An arginine, paired with a second in a loop of the bacterial chemotaxis protein CheW, stands out in a site that mixes charged side chains with aliphatic ones. A 78-residue minibinder is varied against this site, and each step is compared with the reference, the best design up to that point. Structures and outcomes alike come from computation, and none has been measured experimentally.

Target sequence: MPDLVRAPGTRIVRRGIERGPVREFLVFSLASELYGVELARIREILSPPPVTPVPRSPPEVVGVCSVRGLLVTVVDLRRKLRVEERPLGRRARILLALAQSGETIGLLVDEVKQVMRLGDGEIEPSANALGGDLSEHVLGIGRPQGMFLILLDLSAIVSS

Starting binder sequence: PPKPVADMDRVEVLAAFVAYWVKAMEELSDDEADNIFDEQSDVFEHYVVAMDSGGNASPEDKDKGARFKAFMDAFLAQ

A model of the two together, with the target as the first chain:
Amino acid sequence: MPDLVRAPGTRIVRRGIERGPVREFLVFSLASELYGVELARIREILSPPPVTPVPRSPPEVVGVCSVRGLLVTVVDLRRKLRVEERPLGRRARILLALAQSGETIGLLVDEVKQVMRLGDGEIEPSANALGGDLSEHVLGIGRPQGMFLILLDLSAIVSS
Amino acid sequence: PPKPVADMDRVEVLAAFVAYWVKAMEELSDDEADNIFDEQSDVFEHYVVAMDSGGNASPEDKDKGARFKAFMDAFLAQ
Repeated sequence: MPDLVRAPGTRIVRRGIERGPVREFLVFSLASELYGVELARIREILSPPPVTPVPRSPPEVVGVCSVRGLLVTVVDLRRKLRVEERPLGRRARILLALAQSGETIGLLVDEVKQVMRLGDGEIEPSANALGGDLSEHVLGIGRPQGMFLILLDLSAIVSS
Repeated sequence: PPKPVADMDRVEVLAAFVAYWVKAMEELSDDEADNIFDEQSDVFEHYVVAMDSGGNASPEDKDKGARFKAFMDAFLAQ
């Protein structure tokens, strides 16, 4: 019984050989709209700690905070994407995102909503879905379960 | 029901934590949900550090990480 713990014939079709894998997105709100980033790029989610403003930083930078003794730059995605800034509520969170360089950046969001799985066919790639500067930060539009998700390119966000 | 936390990779653990938190926000008062998030996000950090340390985790990371694991396993068993 060499395959007792595994169904025969399914070994060849295990997830490592599938093309177009399902992608998981962390869904959050900015103002009245829903956004998503790839969950694999998020290290953890924090209640916002004290953030120290940094003089002459770009407008989207809230400041820096300390996470386990490391300084983490906190970026306000509302400012980055030019979305309405409402007063932060109790549901505000910081997403610790891993940039391609290996650097950890904190992303301030209004509320974390859920994790959604989307297949490639559920993502409408569109460089100009929102027009203008926002298209540089957008992977595409997702419509899972009747929702409207603006899927962000985290690499583009942290590099710009 | 999902597999035990010990069998999850970091991304799966984070997804499970978000699922727990969403359910808590739907079922508990805002104060209760926020308190639970603050407590469990701290111990989640220790669990991740313990995973990344390959057996060299500090006693604090091991202890707090085990508490996170026990909490999440209990939640997922529901």

In the starting model, the binder's first helix lies against target L26, L39, I42 and V115. Its second helix crosses target E44, I45 and L46 and presents acidic side chains to target R68, R90, R91 and R93.

In step 1, V11->F + V22->D + D30->W scores far below the start, which remains the reference. Binder V11 originally rests on target L39 and A40, V22 grazes target K113 and Q114, and D30 forms a salt bridge with target R91. The variant cannot be placed reliably, so its contacts are unknown and no single substitution can be blamed.

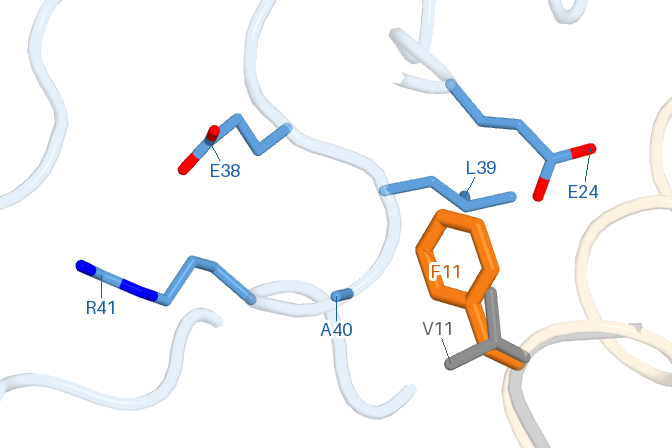
V11->F overlaid on the earlier pose near target E24, L39 and A40, with the old side chain gray, the new one orange and target residues blue. Throughout, dashed lines are the polar contacts of just the one model drawn; some don't hold up in repeat predictions, and the text doesn't count them.

Step 2, E45->H, gives a large predicted gain and becomes the reference. On the second helix, the glutamate forms a salt bridge with target R68, whereas histidine touches and hydrogen-bonds to both target E44 and R68. A side chain that can be neutral while donating and accepting hydrogen bonds plausibly suits this oppositely charged pair better than an acid does.

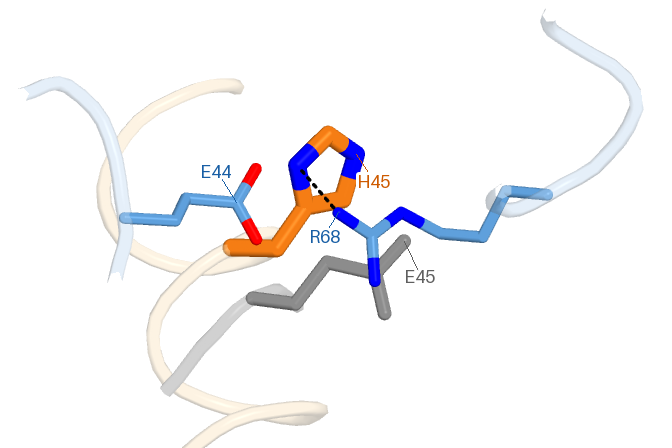
E45->H beside target E44 and R68.

With D31->E, step 3 ranks level with the reference and is not kept. The longer acid gives up the salt bridge from the second helix to target R90 and only brushes that arginine, which suggests that this pairing contributes little.

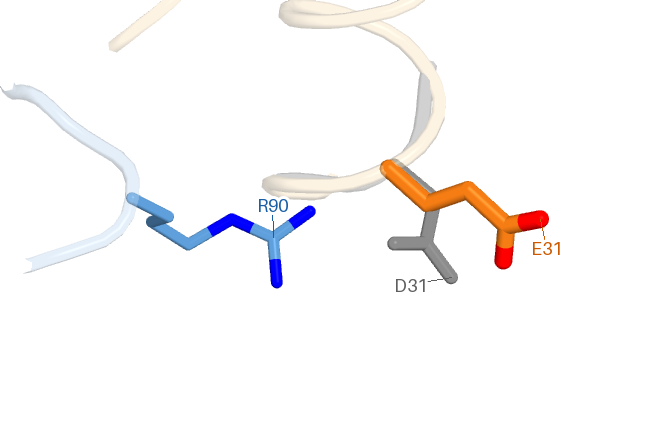
D31->E beside target R90.

The substitution F37->S in step 4 is predicted to weaken binding greatly. From the second helix, phenylalanine covers target I45, L46 and R93, while serine makes only glancing contact with target S47. Binder D34 also loses its salt bridge to target R93. Removal of a broad nonpolar surface is the likely cause.

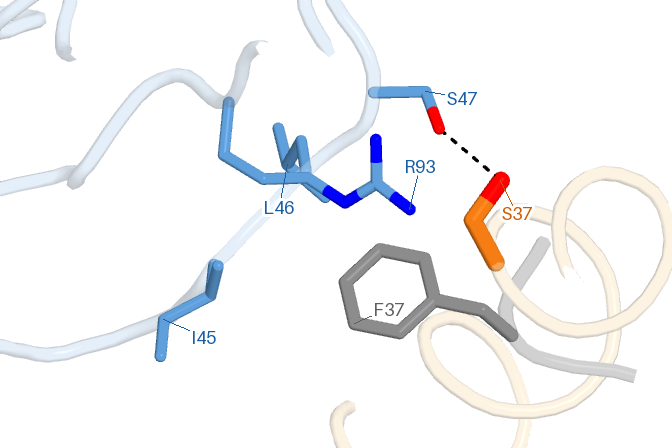
F37->S with target I45, L46, S47 and R93.

Step 5 combines R10->E + D31->Q + F37->Y and ranks far lower. On the first helix, R10 donates hydrogen bonds to the backbone of target A40 and I42, which glutamate cannot replace. Binder Q31 loses the salt bridge to target R90, and Y37 trades packing against target I45 for a hydrogen bond to its backbone. Elsewhere, binder M25 gains a backbone hydrogen bond to target R91, and binder D34 loses its bridge to target R93. These effects cannot be separated.

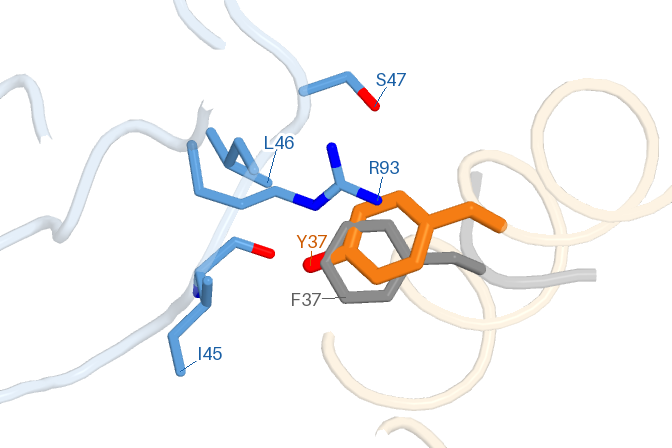
F37->Y with target I45, L46, S47 and R93.

A large predicted loss follows R10->Y in step 6. Tyrosine hydrogen-bonds to the backbone of target I42 and R43 and removes a positive charge from beside R43, but gives up the bond to target A40. Arginine's particular fit to the backbone appears to outweigh the nearby like charge.

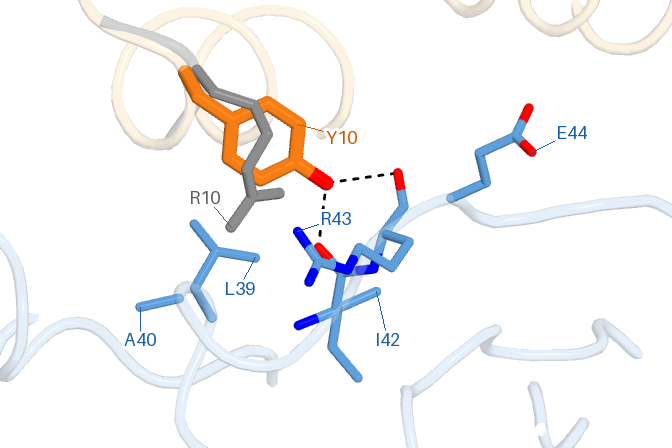
R10->Y near target A40, I42 and R43.

In step 7, F37->M scores below the reference. Methionine holds no lasting contact where the ring meets target I45, L46 and R93, although binder W21 now reaches target I45 and binder V22 reaches target Q114. Taken with the serine result, this suggests that the ring's shape matters as well as its hydrophobicity.

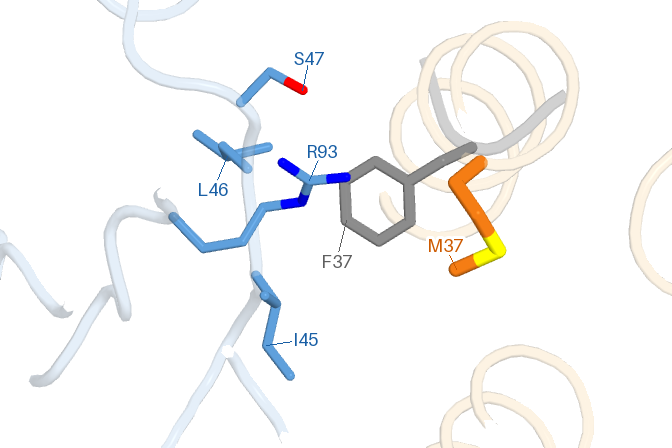
F37->M with target I45, L46, S47 and R93.

Step 8, L14->M, is a predicted loss. In the reference, this first-helix leucine sits against target L39, I42 and I45. Methionine exchanges target I45 for R43, and binder F44 parts from target E44. The compact, branched leucine probably fits the aliphatic patch more closely.

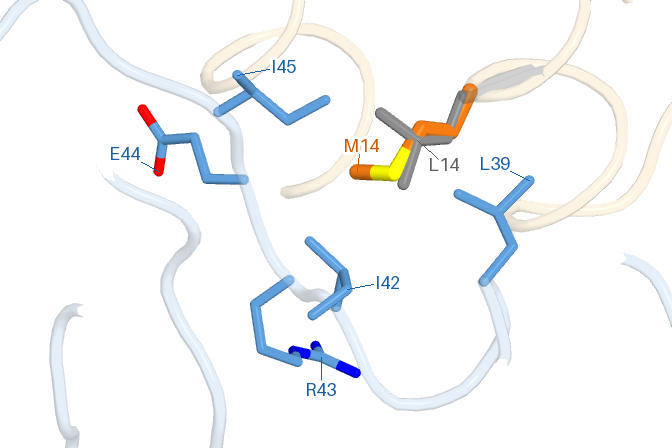
L14->M among target L39, I42, R43 and I45.

The A15->I variant of step 9 ranks far lower. Alanine on the first helix touches target V115, whereas isoleucine meets target E24 and L39, and binder V11 loses its own contact with L39. A side chain that branches close to the backbone may crowd this part of the interface.

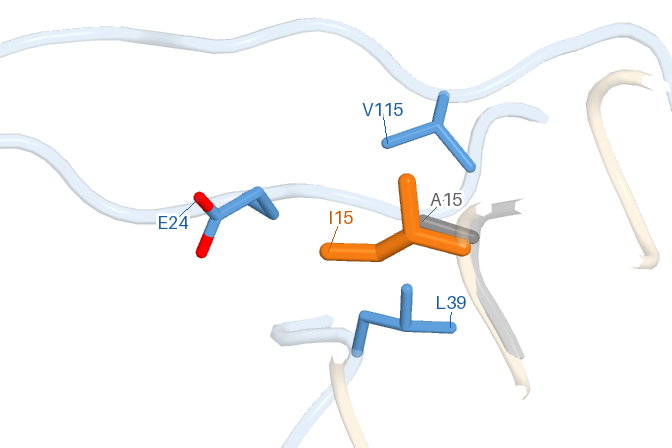
A15->I with target E24, L39 and V115.

In step 10, D52->E is predicted to strengthen binding and joins H45 in the reference. Either acid forms a salt bridge from the second helix to target R43, and the added contact is elsewhere, between binder V22 and target Q114. The longer side chain may give the bridge a better geometry, though the contacts do not establish this.

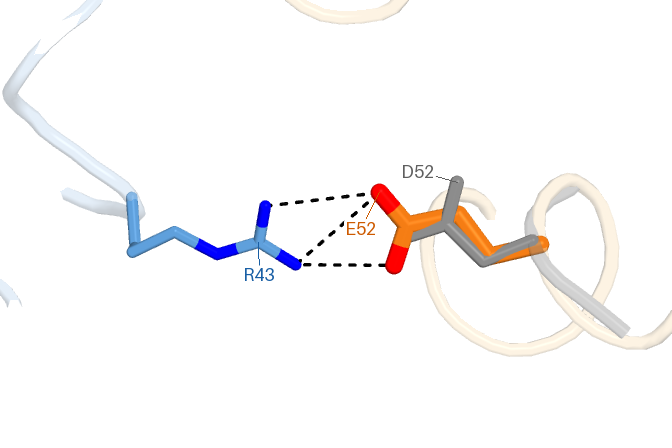
D52->E beside target R43.

Step 11, A15->Y + D42->Q + H45->W, scores below the new reference. Tyrosine keeps target V115, adds target E24, L39 and M116, and hydrogen-bonds to target R117. However, binder Q42 loses a salt bridge to target R68, and W45 touches target E44 and R68 without histidine's hydrogen bonds. The first helix also gains contact with target V112 while leaving target I45 and Q114. The added surface apparently fails to offset these losses.

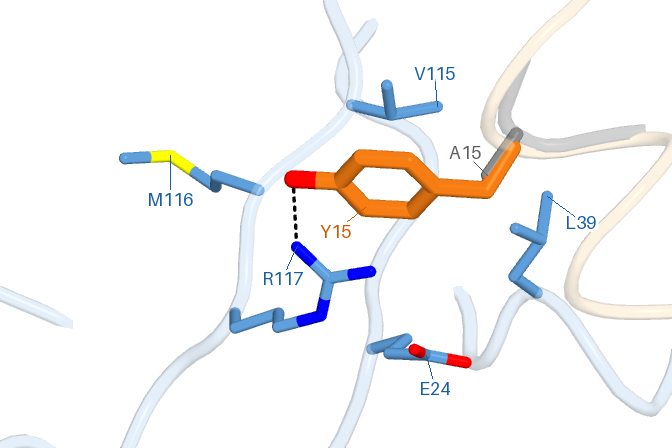
A15->Y with target E24, L39, V115, M116 and R117.

For A15->L + S41->D + F44->K, step 12 gives a large predicted loss. In the reference, binder A15 touches target V115, S41 skims target E44, I45 and L46, and F44 leans on target E44. No dependable bound arrangement emerges for the variant, so its contacts cannot explain the result.

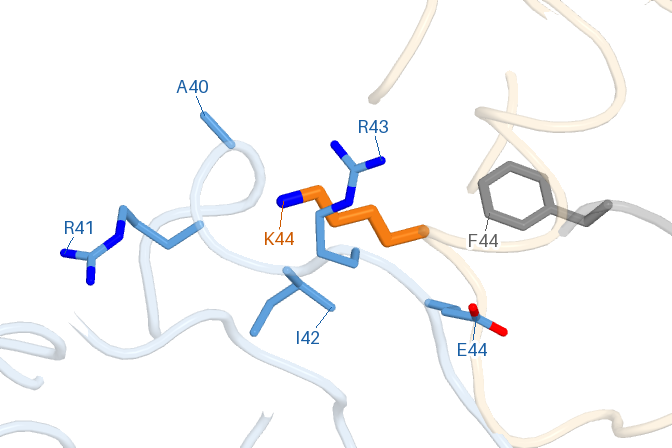
F44->K overlaid on the earlier pose near target I42, R43 and E44.

Step 13, D7->E + D31->E + F44->G, leaves the ranking essentially unchanged and is not carried forward. Binder position 7, in a loop, has no persistent contact with either side chain, and E31 again gives up the bridge to target R90. Target E44 loses both the ring of binder F44 and its hydrogen bond from binder H45. These contacts seem dispensable here, unless the substitutions compensate for one another.

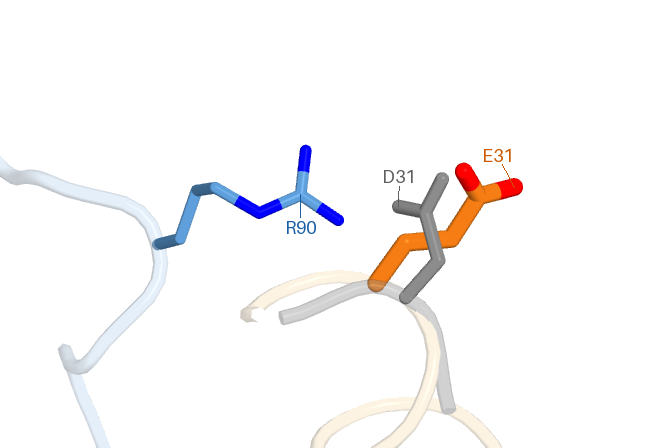
D31->E next to target R90.

In step 14, V11->Q + D38->H + S41->W ranks far lower. Glutamine stays on target L39 and A40 and adds a hydrogen bond to target E24, histidine loses the aspartate's bond to target S47, and tryptophan settles against target E44 and I45. Binder F37 gains target S47, but binder L14 and H45 lose packing against target I45 and E44, respectively. The bulky indole may displace its neighbors, although its effect is not isolated.

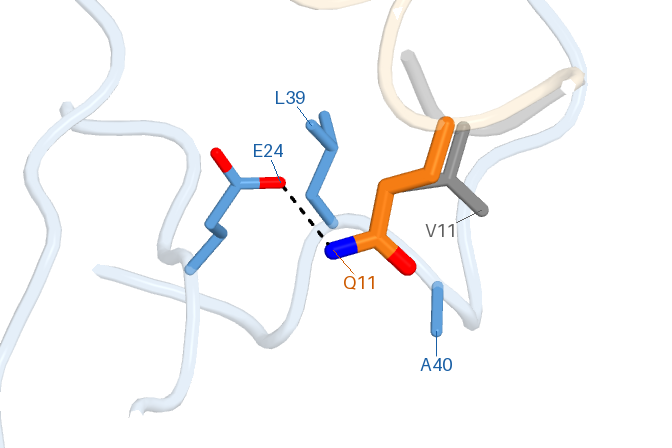
V11->Q with target E24, L39 and A40.

The combination L14->F + V22->Q + H45->Q in step 15 is predicted to weaken binding substantially. Phenylalanine keeps leucine's partners and adds target R43 and E44, Q22 loosens the contact with target Q114, and Q45 lies against target E44 and R68 without hydrogen bonds. Binder W21 gains target V112, while binder D42 loses its bridge to target R68 and binder F44 leaves target E44. Wider contact at position 14 thus does not guarantee a better design.

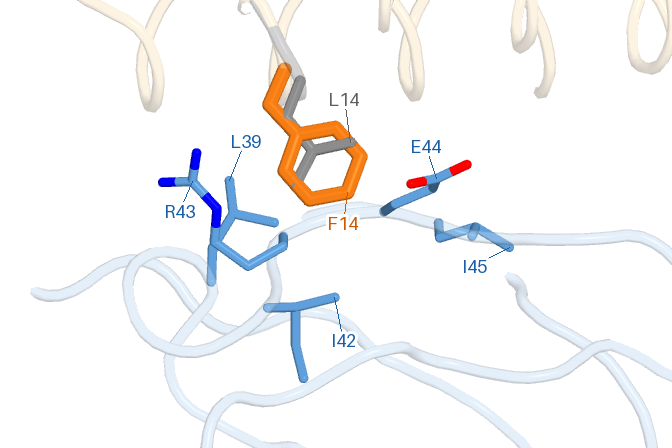
L14->F among target L39, I42, R43, E44 and I45.

Step 16, D9->S + V11->T + F44->K, scores below the reference. Binder loop position 9 remains without a stable partner, T11 keeps target L39 but loses A40, and K44 only grazes target R43 and E44. Binder S41 gains a hydrogen bond to the backbone of target I45, but binder H45 separates from target E44 and binder V22 from target Q114. The loss may reflect looser packing along both helices.

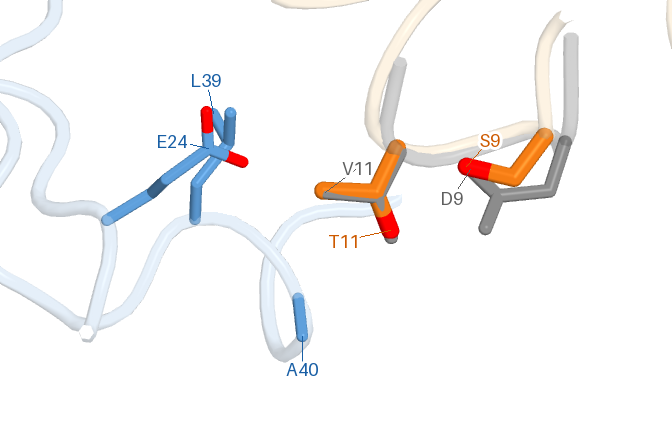
V11->T and D9->S with target E24, L39 and A40.

With A15->R, step 17 scores about even, and the reference keeps alanine. Arginine retains target V115 and forms a salt bridge with target E24, a benefit perhaps cancelled by the nearby positive charge of target R117. Length alone is therefore tolerated, which points to shape as the difficulty with isoleucine.

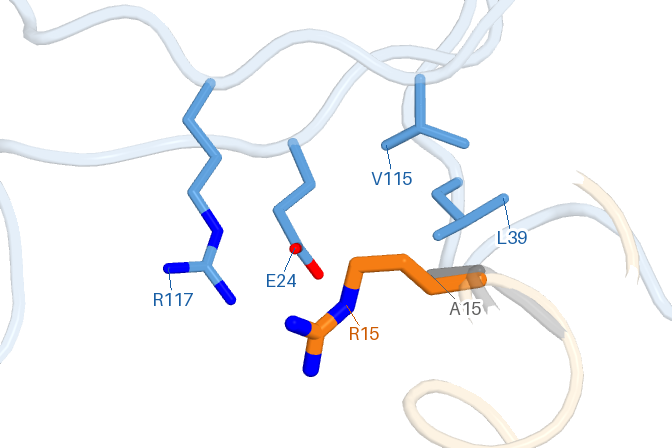
A15->R with target E24, L39, V115 and R117.

In step 18, W21->T + V22->L + N35->R scores above the reference, and all three substitutions are carried forward. On the first helix, threonine gives up tryptophan's contact with target R93, while leucine reaches target K113 as well as Q114. Binder position 35 has no lasting contact before or after. Binder S41 gains a hydrogen bond to the backbone of target I45, whereas binder V18 leaves target Q114 and binder D34 and D42 lose their bridges to target R93 and R68, respectively. Leucine's reach and the new backbone bond may contribute, but no substitution can be credited alone.

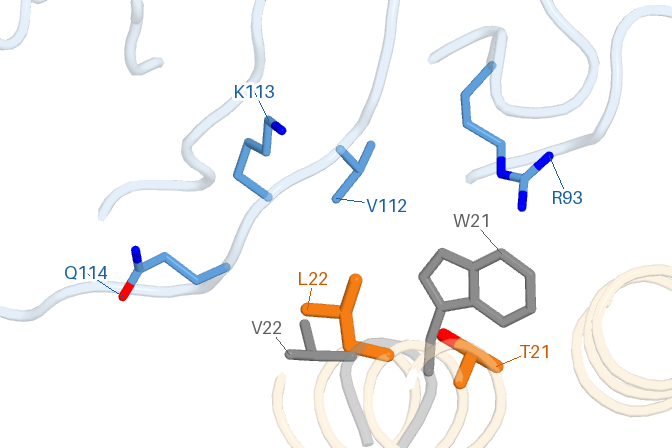
V22->L and W21->T with target R93, V112, K113 and Q114.

Step 19, L14->M + H45->E + V48->L, brings a large predicted loss. Methionine exchanges target I42 for E44, and L48, like the valine before it, scarcely reaches target R43. Glutamate restores the salt bridge to target R68 but forfeits histidine's hydrogen bonds and places a negative charge near target E44. Binder F37 gains target S47, while binder S41 loses its backbone bond and binder F44 its packing. The outcome agrees with the earlier single substitutions at positions 14 and 45.

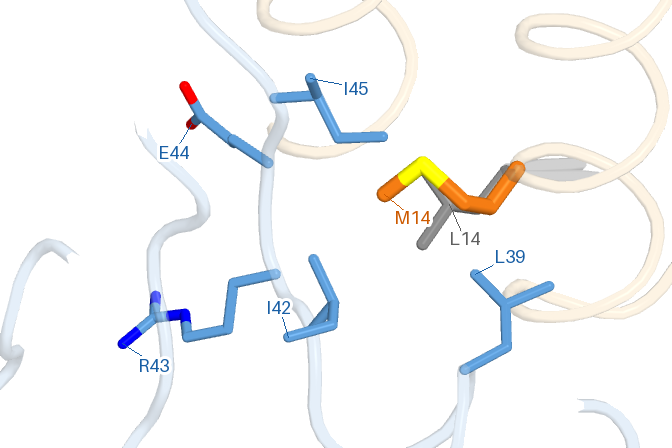
L14->M near target L39, I42, E44 and I45.

The best design overall is that of step 18, which carries W21->T + V22->L + N35->R + E45->H + D52->E. It ranks far higher than the start, and its interface is predicted with confidence.

Final binder sequence: PPKPVADMDRVEVLAAFVAYTLKAMEELSDDEADRIFDEQSDVFHHYVVAMESGGNASPEDKDKGARFKAFMDAFLAQ

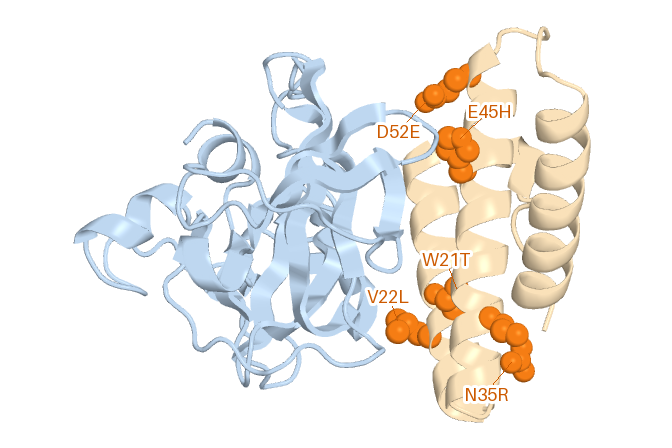
The final complex, with the target pale blue, the binder pale orange and side chains that differ from the start as orange spheres.

On the binder's first helix, the predictions favor arginine at position 10 to bond with the backbone of target A40 and I42, and leucine at 14 against target L39, I42 and I45. Alanine suffices at 15, facing target V115. Valine at 11 and leucine at 22 complete the nonpolar face, although the evidence for both comes only from combined substitutions. On the second helix, they favor phenylalanine at 37 over target I45, L46 and R93, histidine at 45 between target E44 and R68, and glutamate at 52 opposite target R43. Either acid serves at binder position 31.

The predictions disfavor tyrosine at binder position 10, methionine at 14, isoleucine at 15, loss of the ring at 37 and glutamate at 45. What they reward on this surface of CheW is closely fitted nonpolar packing, flanked by polar side chains matched to the target's backbone and its mixed charges.